# Side-chain swaps in a nanobody against a Maf-like protein

The target, a Maf-like protein: MKIVICGSMYFAKEMLEAKKRLEEMGHFCFVPSDIQDCLKNPELSMDMEHCLRTNVQKECFDKIKESDAILVLNYKRNGVEGYVGGATLMEIGIAQCLDKKIFLLYPSPKIEDLRYSLEIQLAKPIILNGDLNLIK

The starting nanobody: EVQLVESGGGLVQPGGSLRLSCAASGFTWSDYLMSWVRQAPGKGLEWVATINDYGTANDYVDSVKGRFTISRDNAKKSLYLQMNSLRAEDTAVYYCARIDEYFEIPAYRGQGTLVTVSS

A model of the two together, with the target as the first chain:
């Protein structure tokens, strides 16, 4: 399967680990093209001007269009279990619109912890509960 | 437009406590995750703590867990950091920050308040 790996760039290391694991299973995976820069220079990821200039949003949407599925790495972040950020929410929306499979690594966040949790649930994602082997 | 004003910094001895405050204006306060970040002398920015828009969830960098408490008062549009058991390594300029939800970064910061922990 062609899979786009989505999530916060805070988890860039975990995205690369998931890519490696899924490729060992026979899948073809994409990660954001700026992932190595995010690993090398964490302070640059805190600069809005840099983020706006180097953002890869459209590239990621184009990769989803070419893919079979997305995998959302919704690790705990900002105190929220199953956290999904704004960039990842947009990618879920694009995947839903294009009838792509949507895998969440963990269950959707509680609605009282994240105000757009219902929108995530309406995309009817397949919940992996931490087990990448469930991705056929 | 967006304004964040930190206060409550000062000189304190190791083991002491300080409470930082942040007053916000120019945006719909209750729609945003808020955080504290700090910059030690000669170092880059370090994330310290984040609290969600509802005040129901928070997280801390490991080095401050159990010592610092982030809180917010949405009616007063204010963010707080209670710092206990302060250590020399906590010396930094502390910034109140609004988290940008798209990039997930503390992009909008005030001018900061200096905390010095020294004998």

Every structure and binding effect here is computed, and none is measured. Numbering runs sequentially along each chain, without an antibody scheme.

The nanobody's CDR3 loop lies against target helix residues, including Met48, Leu52 and Met90, and reaches Ser8 and Arg77. CDR1 and CDR2 meet the target around Asn78 and from Glu112 to Arg115. Each step alters the reference, meaning the best nanobody so far.

## Phenylalanine 103 to tryptophan

Is this CDR3 swap likely to gain or lose affinity? The prediction is a loss. Phe103 rests against target Met48, Cys51, Leu52 and Asn55, while the tryptophan variant has no reliable placement. This largely nonpolar patch may lack room for a double ring.

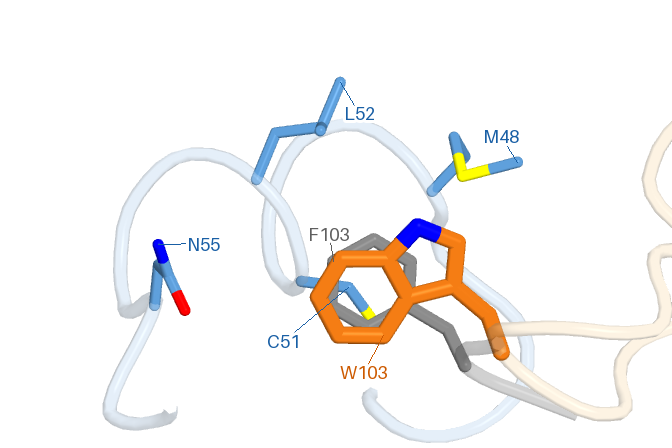
Phenylalanine 103 to tryptophan, with the old side chain gray, the new one orange, and target Met48, Cys51, Leu52 and Asn55 blue. These views use one predicted model apiece and draw its polar contacts as dashes; some don't hold up in repeat predictions, and the text doesn't count them.

## Proline 106 to isoleucine

Is this CDR3 variant worth pursuing? No, it is predicted to bind worse. Pro106 touches target Met46, and how the variant would sit is unclear. Proline restricts the backbone, so it may help shape the loop.

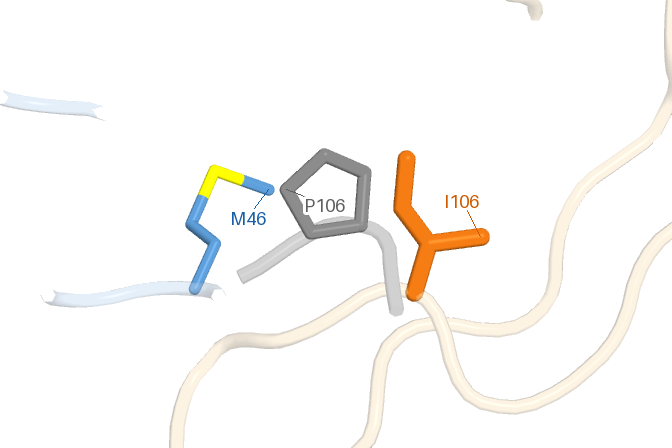
Proline 106 to isoleucine, beside target Met46.

## Asparagine 52 to tyrosine

Is tyrosine at this CDR2 position good or bad for binding? Bad, as modelled. Asn52 hydrogen-bonds to the backbone of target Asp113, and no convincing complex emerges after the swap. A long aromatic side chain probably cannot reproduce that close bond.

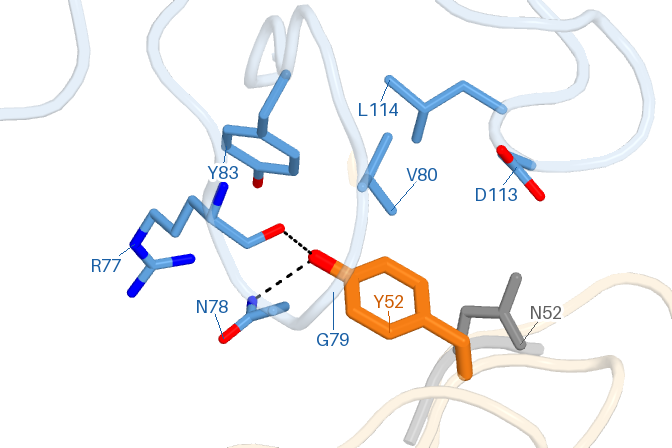
Asparagine 52 to tyrosine, near target Asn78, Val80, Tyr83 and Asp113.

## Glutamate 101 to lysine

Is this CDR3 charge reversal positive, negative or null for affinity? Negative, we should expect. Glu101 forms a salt bridge with target Arg115 and a backbone hydrogen bond with Gly86. The variant's position is uncertain, but lysine would plausibly repel the arginine.

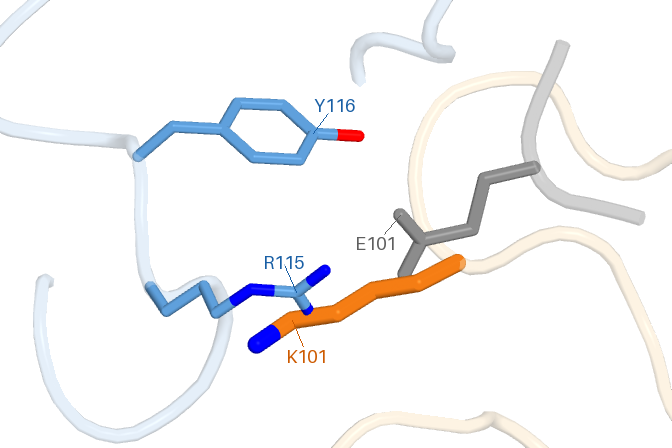
Glutamate 101 to lysine, overlaid on the reference pose near target Arg115 and Tyr116.

## Tyrosine 54 to aspartate and threonine 56 to serine

Do these CDR2 swaps raise or lower affinity? Together they lower predicted affinity. Tyr54 lies against target Glu112 and Arg115, while Thr56 hydrogen-bonds to Asp113 and the Glu112 backbone. The new contacts are unresolved. Aspartate may suit these acidic neighbours poorly, though neither swap can be blamed alone.

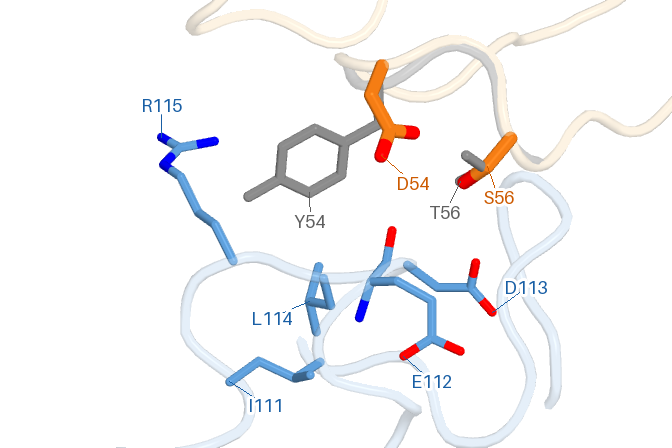
Tyrosine 54 to aspartate and threonine 56 to serine, overlaid on the reference pose beside target Ile111 through Arg115.

## Phenylalanine 103 to tyrosine

Is an added hydroxyl worth having here? No, computed binding is weaker. Phenylalanine's fit against target Met48, Cys51, Leu52 and Asn55 gives way to an uncertain arrangement. Burying a polar group there may be costly.

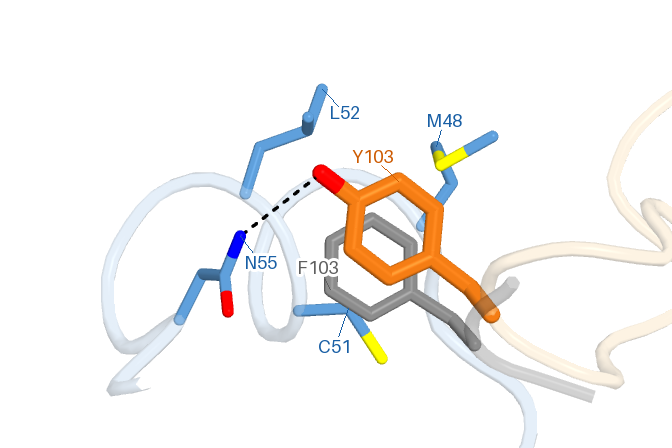
Phenylalanine 103 to tyrosine, with target Met48, Cys51, Leu52 and Asn55.

## Tyrosine 102 to threonine

Is this smaller CDR3 side chain good or bad? Bad for predicted binding. Tyr102 hydrogen-bonds to target Gln57 and leans on Ala87 and Met90. The variant cannot be placed reliably, but threonine is probably too short to do both jobs.

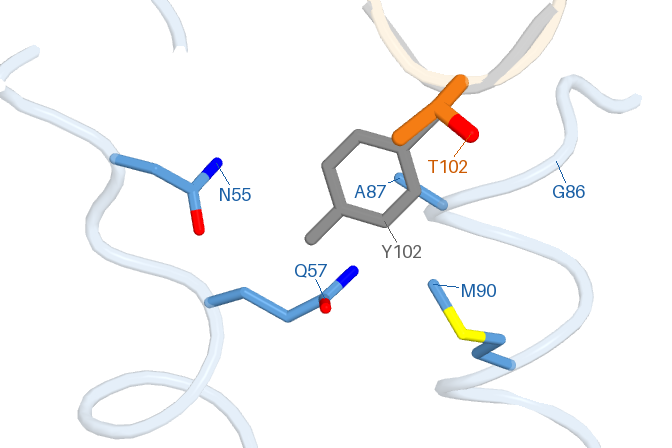
Tyrosine 102 to threonine, near target Gln57, Ala87 and Met90.

## Aspartate 59 to asparagine

How would you rate removing this CDR2 charge? The expected effect on affinity is negative. Asp59 sits against target Asn78, and the variant yields no dependable complex. That contact does not explain why a similarly sized amide fares worse.

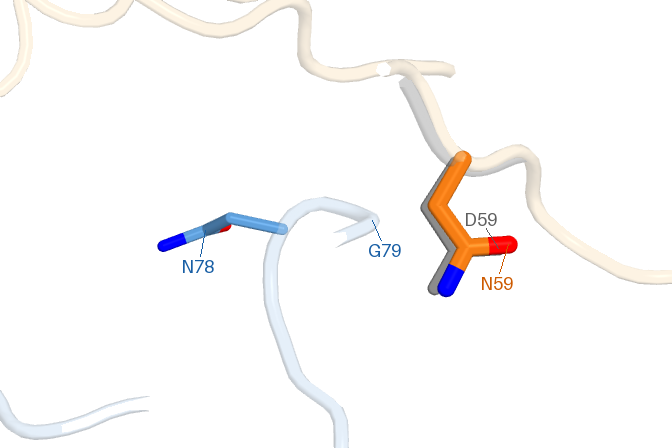
Aspartate 59 to asparagine, overlaid on the reference pose beside target Asn78 and Gly79.

## Tyrosine 102 to tryptophan and glutamate 104 to glycine

Does this CDR3 pair gain or lose affinity? It is predicted to lose, and its binding geometry is unsettled. Tryptophan lacks the hydroxyl that Tyr102 can offer target Gln57. Glycine cannot keep Glu104's salt bridge to target Arg77 or its hydrogen bond to Ser8. Either swap could be responsible.

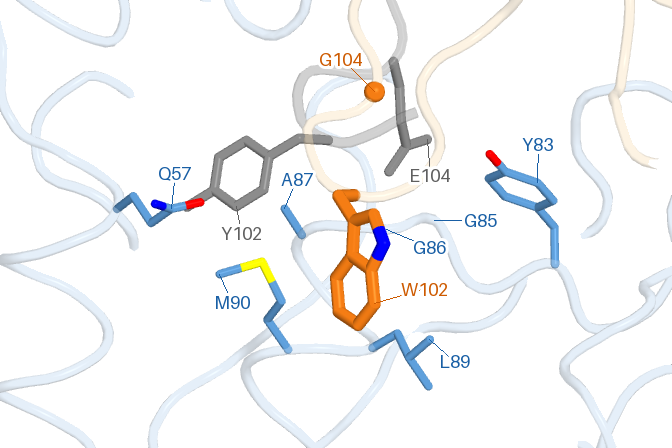
Tyrosine 102 to tryptophan and glutamate 104 to glycine, near target Gln57, Tyr83 and Met90.

## Tyrosine 54 to arginine

Is a positive charge here worth pursuing? Yes, predicted binding is far better, and this becomes the reference. Where tyrosine touched target Glu112 and Arg115, arginine keeps the Glu112 contact and hydrogen-bonds to the Ile111 backbone. Its charge may complement this acidic stretch, although no salt bridge appears.

The gain comes despite losses: binder Asp53 gives up its salt bridge to target Arg115, and binder Glu104 loses its backbone bond to target Arg77 and its contact with Gly85.

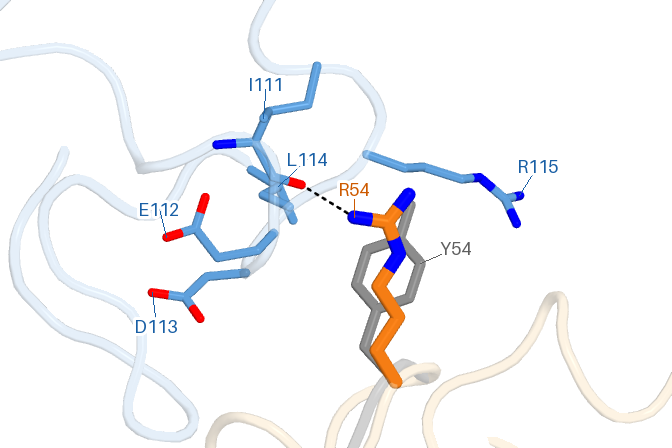
Tyrosine 54 to arginine, beside target Ile111 through Arg115.

## Leucine 33 to phenylalanine

Is a ring at this CDR1 position good or bad? Good, as modelled, and Phe33 joins Arg54 in the reference. Leucine reaches only target Asn78, while phenylalanine also meets Val80, Tyr83 and Leu114. It probably covers nonpolar surface that leucine leaves open.

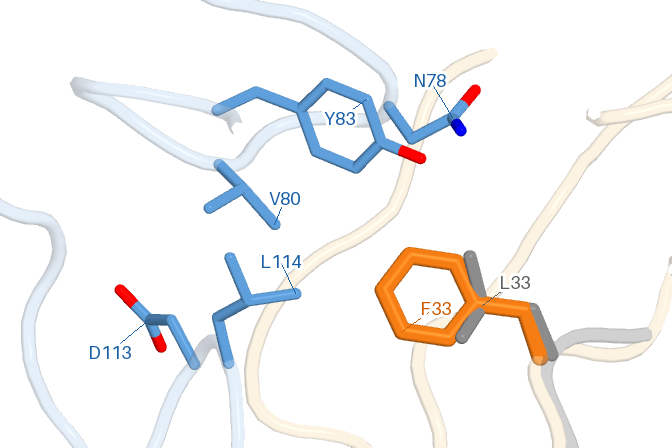
Leucine 33 to phenylalanine, among target Asn78, Val80, Tyr83 and Leu114.

## Phenylalanine 103 to methionine

Is a flexible nonpolar chain positive, negative or null for affinity? Strongly negative in the prediction. Methionine leaves the target patch around Met48 and Leu52 and only grazes Ser45. Binder Tyr102 and Glu104 gain contacts with target Gly86 and Gly85, but binder Ala57, Asp59 and Asp100 lose theirs. Taken with tryptophan and tyrosine, this suggests a patch suited to a plain ring of phenylalanine's size.

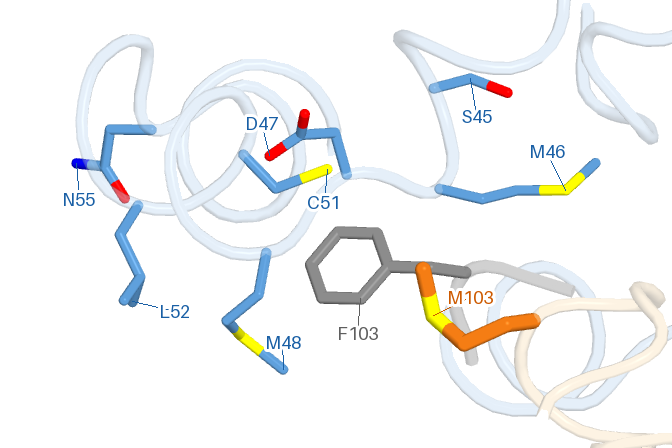
Phenylalanine 103 to methionine, near target Ser45, Met48, Cys51 and Leu52.

## Tryptophan 29 to phenylalanine

Does this CDR1 swap gain or lose affinity? Likely neither: predicted affinity holds, and the reference keeps Trp29. Neither ring touches the target consistently. Binder Phe33 loses contact with target Asn78, and binder Arg54 loses its bond to target Ile111, suggesting that both contacts are dispensable.

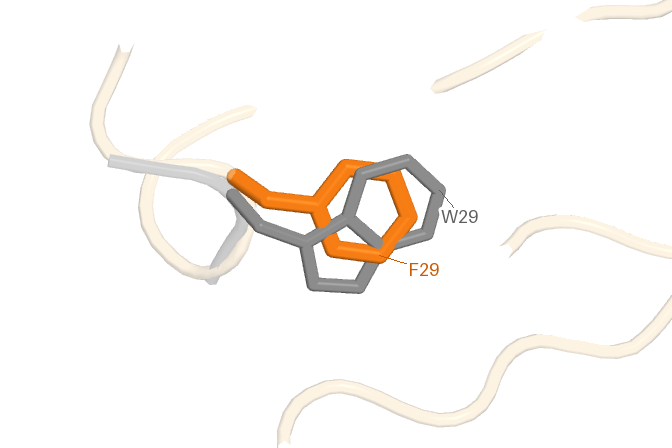
Tryptophan 29 to phenylalanine, with no target residue near enough to draw.

## Aspartate 53 to glycine and glutamate 101 to aspartate

Is this pair worth pursuing? Yes, it is predicted to bind better, and both swaps enter the reference. Asp53 in CDR2 only brushes target Asp113 and Arg115, and glycine makes no lasting contact. Asp101 preserves glutamate's bonds to target Arg115 and Gly86.

Elsewhere, binder Glu104 gains packing against target Tyr10, while binder Arg54 loses its bond to target Ile111. The loops may settle more comfortably, but the contacts offer no clear cause, and neither swap earns the credit alone.

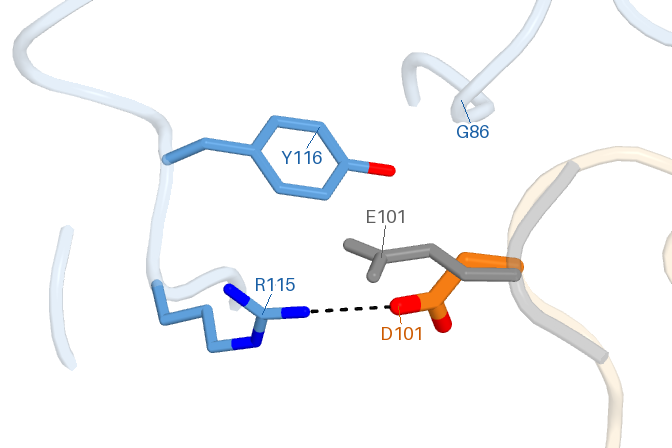
Glutamate 101 to aspartate, with target Gly86, Arg115 and Tyr116.

## Glutamate 104 to tyrosine and proline 106 to glycine

Are these CDR3 swaps good or bad? Very bad for predicted binding, with no trustworthy pose. In the reference, Glu104 hydrogen-bonds to target Ser8, Tyr10 and Tyr83 and pairs with Arg77, while Pro106 touches target Leu44. Lost charge, added bulk or a looser backbone could each contribute.

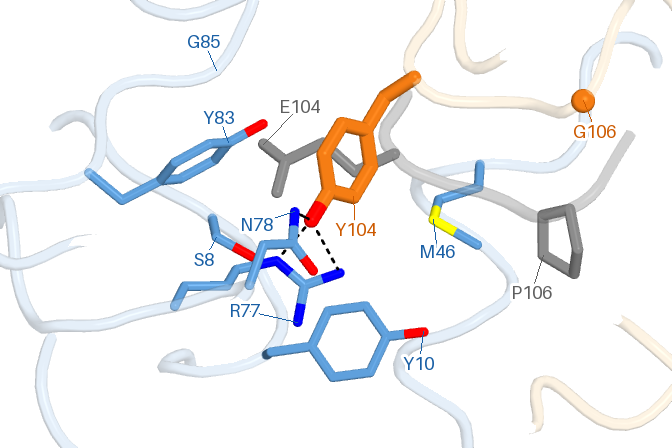
Glutamate 104 to tyrosine and proline 106 to glycine, near target Ser8, Tyr10, Met46, Arg77 and Tyr83.

## What this target wants

The best design carries Phe33, Gly53, Arg54 and Asp101, and is predicted to bind far better than the start.

Its sequence: EVQLVESGGGLVQPGGSLRLSCAASGFTWSDYFMSWVRQAPGKGLEWVATINGRGTANDYVDSVKGRFTISRDNAKKSLYLQMNSLRAEDTAVYYCARIDDYFEIPAYRGQGTLVTVSS

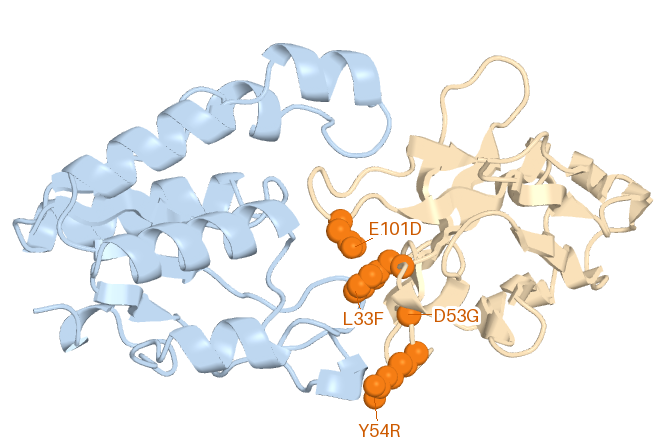
The whole complex, with the target pale blue, the binder pale orange, and side chains that differ from the start as orange spheres.

In CDR3, the predictions favor an acid at 101 facing target Arg115, tyrosine at 102 reaching target Gln57, and phenylalanine at 103 on the target's Met48 patch. They also favor keeping Pro106 and Glu104, which pairs with target Arg77, although 104 is changed only in paired swaps.

In the other loops, they favor an aromatic ring at 33, arginine at 54 beside target Glu112, and retaining Asn52 and Asp59. They argue against a positive charge at 101, a short side chain at 102, a bulky ring at 52, and a larger, more polar or more flexible replacement at 103.